# Fitting a minibinder to an integrase surface

Arginines and glutamates share this site with exposed nonpolar side chains. A binder has to cover the greasy patches without leaving the neighboring charges cut off from water and partners.

The target is an integrase catalytic domain-containing protein from Bacilli, possibly a single domain of it: MIHYRKILELHDEGISFRGISASTGNSRQKVTEIIGLAERKGLVCPLEEEMTDKWIEEFLFPEKSLEGSGRQPLDFDYIHKELAKPNVTLSLLHHEYEAACRANQKIPYSYRSFLRHYSRYDYLLFSNRSQWMA

The starting minibinder has 93 residues: MSELEEIIDKMADLYIKLVKAETGREEIEAMSKLAEVNEDYAALVGKPLDLFPPLYEIMGREDELNKGSEEEQRKRYKEFISKLVDQHIKENQ

Predicted structure:
Amino acid sequence: MIHYRKILELHDEGISFRGISASTGNSRQKVTEIIGLAERKGLVCPLEEEMTDKWIEEFLFPEKSLEGSGRQPLDFDYIHKELAKPNVTLSLLHHEYEAACRANQKIPYSYRSFLRHYSRYDYLLFSNRSQWMA
Amino acid sequence: MSELEEIIDKMADLYIKLVKAETGREEIEAMSKLAEVNEDYAALVGKPLDLFPPLYEIMGREDELNKGSEEEQRKRYKEFISKLVDQHIKENQ
């Protein structure tokens, strides 16, 4: 696993691409790819605790393909709108999602994966709102 | 030589310096100067370039781009940057 979090934190600290490359064992090309994508997608330091290397990898390099996984896609817009309603939780929505997946003969995302995918979507909405309001 | 061509020349030279930098200090200095030239570019064109995609691509194509004399190399980098600028201007009109 590439240490995405460390790469972004070292860049934020002002360490050169060569320094990051040497410190993390990644090529300068890979380092610049990660930093460039983070900047384009509005992923900024300080990073939240939930933004693990896996979270960052999936944020910067969204699922290359879910084909062959058999998993049902998540309707983020629907989930976001439902969460605004009283007494609606992500746990409830995941339960309903599981039931829908069984009806469609699809494999559901685990609750942890469900949370992680929604967390990235929610961050993108926050980033766009902050850029729009700035 | 137009103001835009002068900027393209400066960018090409700075990308060469950045890629060929032997120390982190040289790399940061080249990147800093490239950002300054990008401010001039933005003032002329209305929007800055994203400096990372060209850097990523150049780093993946060093064997091709850095062949031959310094003059041949400068020509390849200038052609590469010129195409990016043309594309950027079209996309932001």
């Amino acid at each position: 696993m590439i240490h995405y979090r460390k790469i972004l934190e070292l860049h934020d600290e002002g360490i050169s691409f060569r320094g990051i490359s040497a410190s993390t064992g990644n090529s300068r090309q890979k380092v610049t790819e990660i930093i460039g994508l983070a900047e384009r997608k509005g992923l900024v330091c300080p990073l939240e605790e939930e933004m693990t290397d896996k979270w960052i990898e999936e944020f910067l390099f969204p699922e290359k393909s879910l084909e062959g996984s058999g998993r049902q896609p998540l309707d983020f817009d629907y989930i976001h709108k439902e969460l605004a309603k009283p007494n609606v939780t992500l746990s409830l929505l995941h339960h309903e999602y599981e039931a829908a997946c069984r009806a469609n003969q699809k494999i559901p995302y685990s609750y942890r994966s469900f949370l992680r995918h929604y967390s990235r979507y929610d961050y993108l909405l926050f980033s766009n709102r902050s850029q729009w309001m700035a | 030589m137009s103001e835009l061509e002068e900027i393209i020349d400066k960018m090409a030279d700075l990308y060469i310096k950045l890629v060929k930098a032997e120390t982190g200090r040289e790399e940061i200095e080249a990147m800093s100067k490239l950002a300054e030239v990008n401010e001039d570019y933005a003032a002329l064109v209305g929007k800055p370039l994203d400096l990372f995609p060209p850097l990523y691509e150049i780093m993946g194509r060093e064997d091709e781009l850095n062949k031959g004399s310094e003059e041949e190399q400068r020509k390849r980098y200038k052609e590469f940057i010129s195409k990016l600028v043309d594309q950027h201007i079209k996309e932001n009109q």

All structures and changes in binding described here are computed, not measured. Every replacement is in the binder, and each mutant is compared with the reference, the best design so far.

## I28E, Y56R and M59N

I28 rests on target S16, Y56 on target Q29 and E33, and M59 on target R28, Q29 and T32. Replacing all three is predicted to be strongly deleterious. No reliable pose emerges, perhaps because so much nonpolar surface disappears.

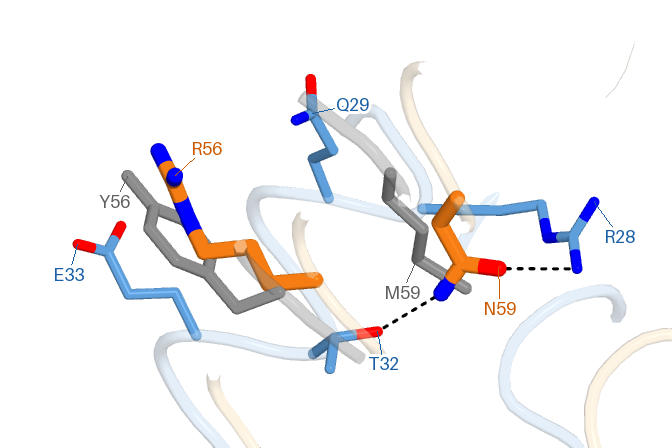
Y56R and M59N near target R28, Q29, T32 and E33, with old side chains gray, new ones orange and target residues blue. Each close-up shows one of several predicted models, with close polar atoms joined by dashes; the text goes by what most predictions agree on, which may be fewer bonds.

## M59N

Alone, this replacement shortens the side chain lying across target R28, Q29 and T32. The mutant ranks lower. Its placement is uncertain, but asparagine may lack the reach to span those residues.

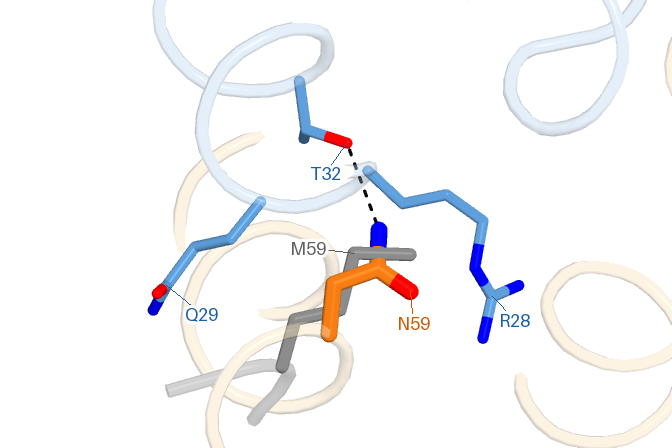
M59N beside target R28, Q29 and T32.

## L18I, G24S and G60L

L18 makes a backbone hydrogen bond to target R28, while G24 grazes target S16 and R18, and G60 target Q29. Predicted binding is much weaker. There is no dependable pose, though crowding where the glycines sat is one possibility.

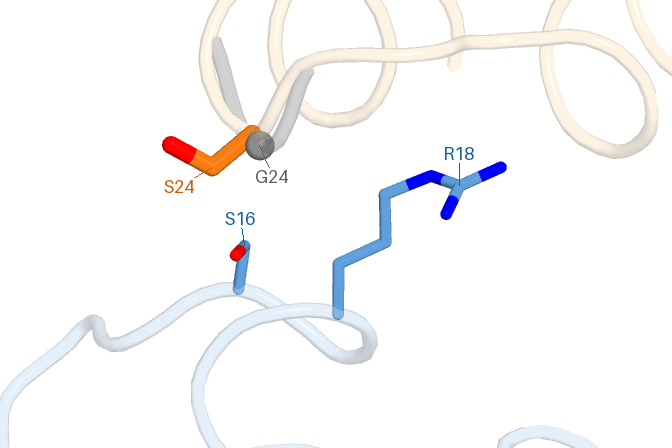
G24S overlaid on the reference pose, near target S16 and R18.

## A21R, E22L and E27K

Loop residues A21 and E22 adjoin target R18. In helix 2, E27 hydrogen-bonds to the backbone of target F17 and R18 and forms a salt bridge with target R28. The combination is expected to hurt badly. It finds no clear pose, plausibly because new positive charges face the target's arginines.

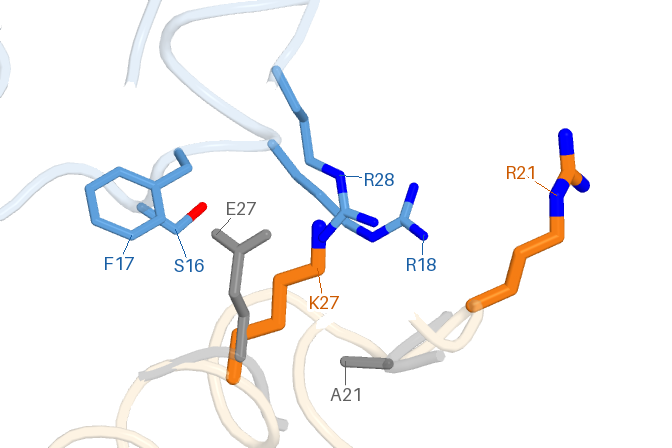
E27K and A21R overlaid on the reference pose, near target F17, R18 and R28.

## L18R, A21L and F52M

L18 and A21 make backbone hydrogen bonds to target R28 and R18, respectively. F52, in helix 3, nestles among target F17, T32, I35, G36 and E39. This mutant ranks far lower, with no settled pose. Either losing the ring or adding a positive charge could contribute.

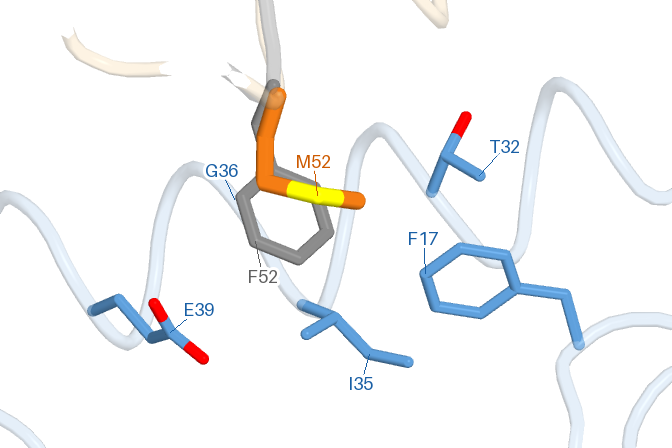
F52M overlaid on the reference pose, among target F17, T32, I35, G36 and E39.

## M31F

M31, in helix 2, only brushes target F17. Phenylalanine here is predicted to be beneficial, and the mutant becomes the reference. F31 packs against target F17, suggesting that a broad, rigid ring covers this nonpolar spot better than flexible methionine.

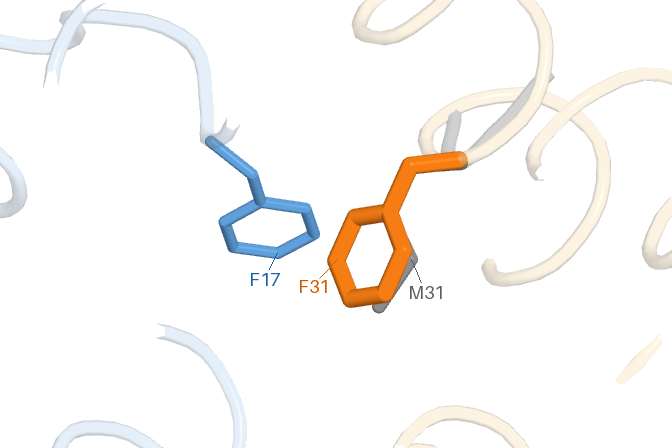
M31F beside target F17.

## E27K

This reverses the charge that meets target R28 and the backbone of target F17 and R18. The mutant underperforms severely in silico, and its pose is unresolved. Lysine cannot accept hydrogen bonds from backbone NH groups and probably repels the arginines.

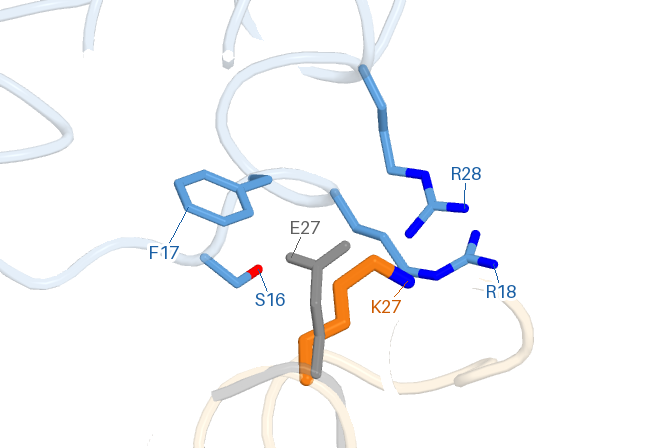
E27K overlaid on the reference pose, near target F17, R18 and R28.

## E27Q

Glutamine offers the same target residues glutamate's shape without its charge. Binding is predicted to be much weaker. No trustworthy pose results, but so conservative a replacement suggests that the negative charge itself matters.

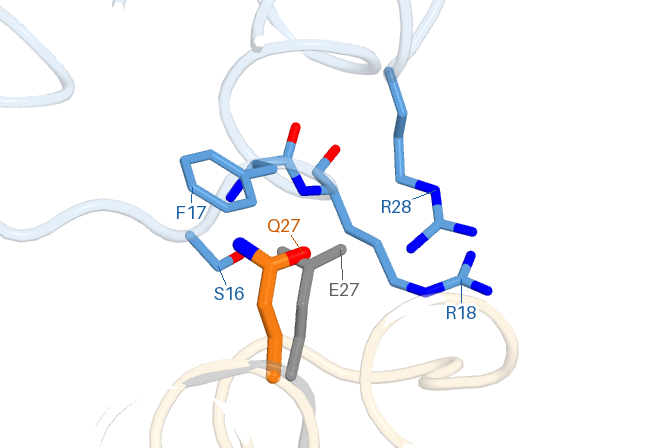
E27Q overlaid on the reference pose, near target F17, R18 and R28.

## E27Q, F52Y and M59Q

E27Q now accompanies replacements of F52 and M59, which both lie against the target helix around T32. The mutant ranks lower.

Q27 keeps the bond to target F17's backbone but loses target R18 and R28. Y52 hydrogen-bonds to target E39, and Q59 to target T32. The drop is smaller than for E27Q alone, so its companions may partly compensate.

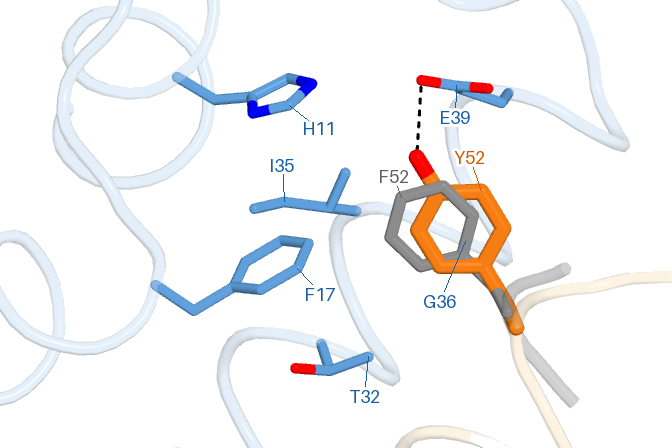
F52Y among target H11, F17, T32, I35, G36 and E39.

## F52Y, P53E and M59Q

The same replacements around target T32 now come with one at P53, which has no steady target contact. Together they are expected to help, and all three enter the reference.

Y52 hydrogen-bonds to target H11 and Q59 to target T32, and E53 forms a salt bridge with target R40. These polar pairings may outweigh the lost bridge between binder E62 and target R28, although no single replacement can be credited.

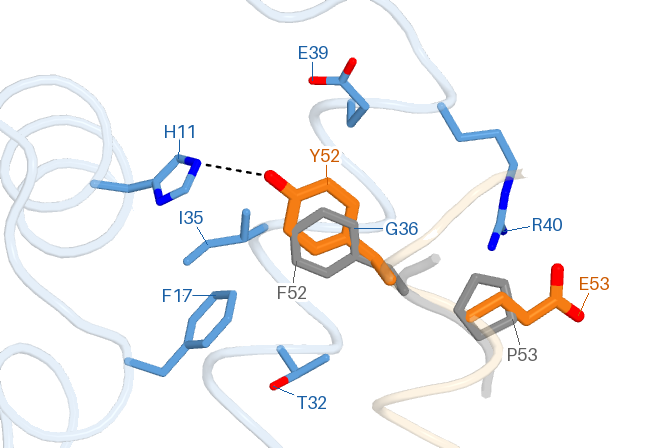
F52Y and P53E near target H11, F17, E39 and R40.

## E22Q, E27D and Q59E

In this reference, E22 makes a backbone hydrogen bond to target R18, E27 engages target F17 and R18, and Q59 bonds to target T32. The mutant ranks far lower and lacks a convincing pose. Shortening residue 27 and charging residue 59 could each disturb hydrogen bonding.

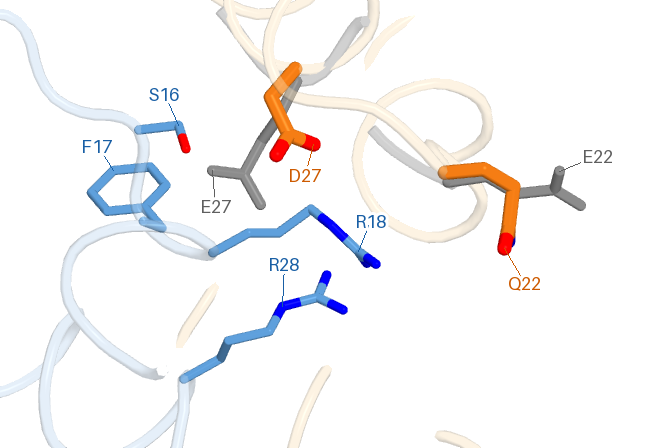
E27D and E22Q overlaid on the reference pose, near target S16, F17, R18 and R28.

## A21T, E22R and Q59N

A21 and E22 hold target R18 through backbone hydrogen bonds, and Q59 lies on target Q29 and T32. This set is predicted to be highly deleterious. The pose is uncertain, but asparagine at 59 may again fall short.

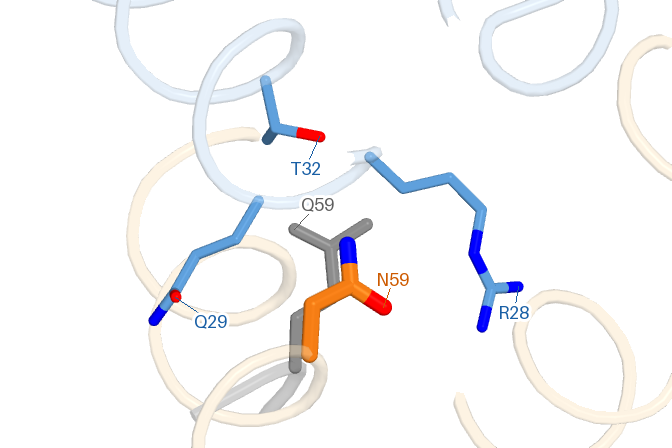
Q59N beside target R28, Q29 and T32.

## E27D

Aspartate keeps the charge facing the backbone of target F17 and R18, on a side chain one carbon shorter. It underperforms in silico. D27 contacts target S16 and F17 but not R18, and binder Y52 loses its bond to target H11. The shorter reach may force the binder to shift.

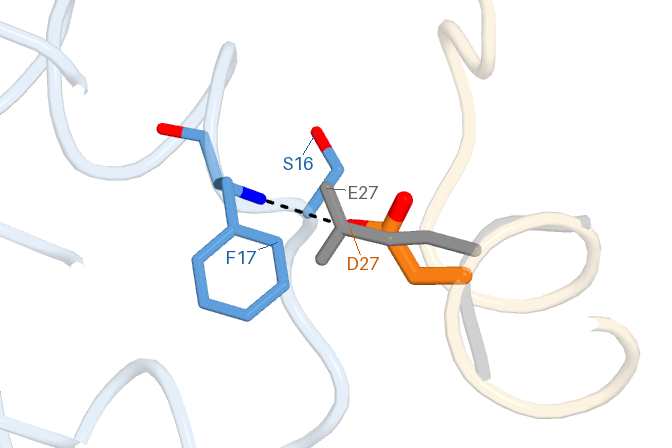
E27D near target S16 and F17, with the old binder overlaid on the new pose.

## A35S, R61K and N66D

A35 in helix 2, and R61 and N66 in helix 3, make no lasting target contact. The mutant is predicted to bind more tightly and becomes the reference.

The new residues have no steady contacts either. Elsewhere, V19 gains a backbone bond to target R18, Q59 meets target R28, E27 trades target R18 for S16, and I28 leaves target S16. These shifts do not clearly explain the gain.

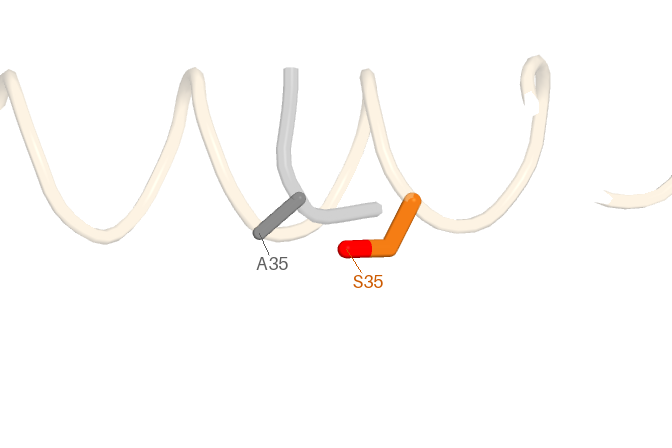
A35S, with no target residue close enough to draw.

## G60N

G60, in helix 3, just skims target Q29. Asparagine is expected to hurt greatly. N60 makes scant contact itself, but the backbone hydrogen bond to target Q29 passes from binder Y56 to Q59. A side chain here may disturb how the helix sits.

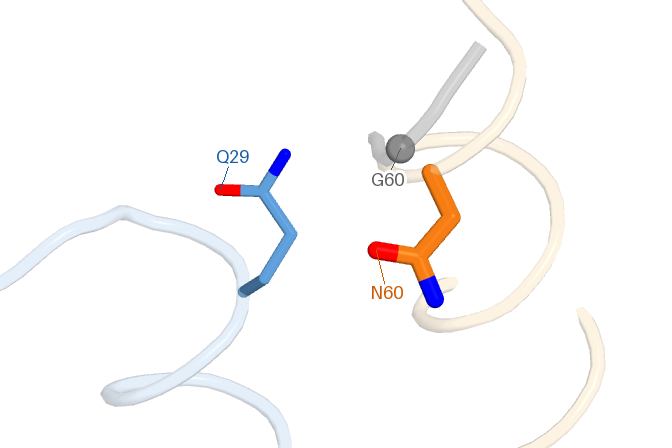
G60N beside target Q29.

## E22R

E22 now has only glancing contact with target S16. Reversing its charge is predicted to be neutral, so the reference keeps glutamate. R22 leans on target R18, where added packing may offset repulsion between like charges.

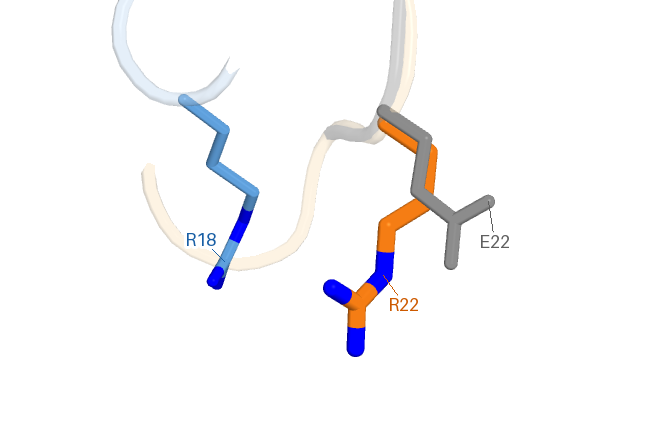
E22R beside target R18.

## G24Y

G24 sits at the fringe of the target loop formed by G14, I15 and S16. The mutant ranks lower. Y24 does pack against target G14 and I15, and binder E22 gains a backbone bond to target S16, so the contacts leave the decline unexplained.

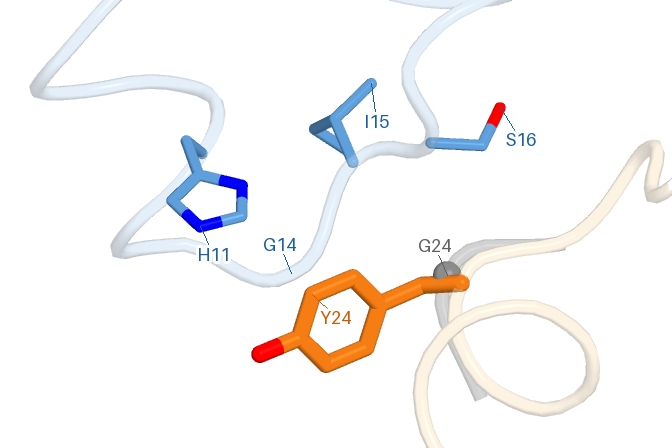
G24Y near target H11, G14, I15 and S16.

## V19K, Y52K and L55T

V19 has a backbone bond to target R18, Y52 covers target T32, I35, G36 and E39, and L55 touches target F17 and T32. Much weaker binding is predicted, with no well-defined pose. Lysine and threonine are probably poor substitutes on this largely nonpolar patch.

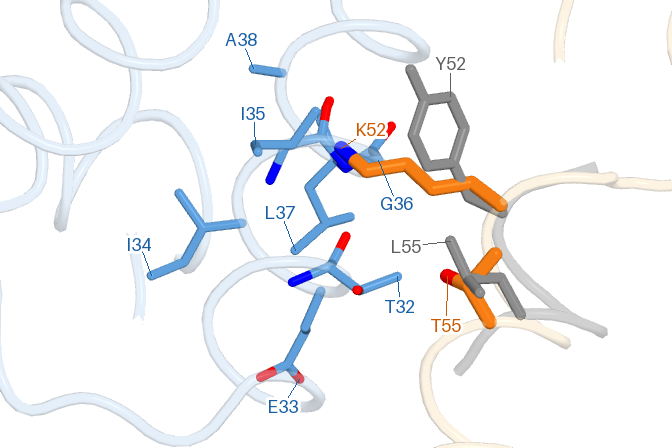
Y52K and L55T overlaid on the reference pose, near target T32, I35 and G36.

## D50P, Y52N and E62A

D50 and E62 form salt bridges with target R40 and R28, respectively, flanking Y52's seat on the target helix. This mutant underperforms heavily in silico. It cannot be placed reliably, plausibly because both charge pairs and the ring vanish together.

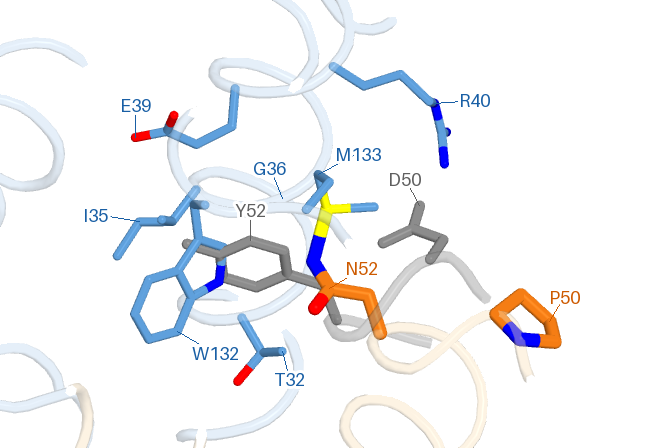
Y52N and D50P near target T32, I35, G36, E39 and R40.

## What the predictions favor

The best design carries M31F, A35S, F52Y, P53E, M59Q, R61K and N66D. It ranks far higher than the start, and its interface is predicted with confidence.

Its sequence is: MSELEEIIDKMADLYIKLVKAETGREEIEAFSKLSEVNEDYAALVGKPLDLYEPLYEIQGKEDELDKGSEEEQRKRYKEFISKLVDQHIKENQ

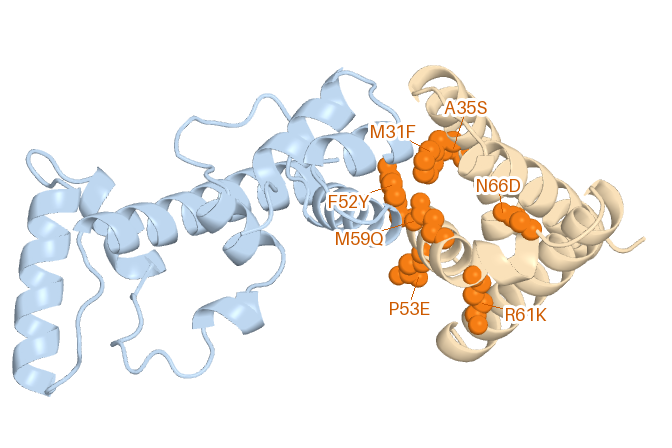
The final complex, with the target pale blue, the binder pale orange and side chains that differ from the start as orange spheres.

The predictions favor glutamate at binder position 27, where both charge and length appear to suit the backbone around target F17, and phenylalanine at 31 against that residue's side chain. Along the target helix, they favor aromatic residues at 52 and 56, leucine at 55, and a side chain at 59 with the reach of glutamine or methionine, though this evidence comes mostly from combined replacements.

Around that core, the best model pairs binder D50 and E53 with target R40 and binder E62 with target R28, while V19 and A21 make backbone bonds to target R18.

The predictions disfavor shortening, neutralizing or reversing the acid at 27, placing asparagine at 59, and enlarging the glycines at 24 and 60. Every combination that removes the ring at 52 also ranks far lower.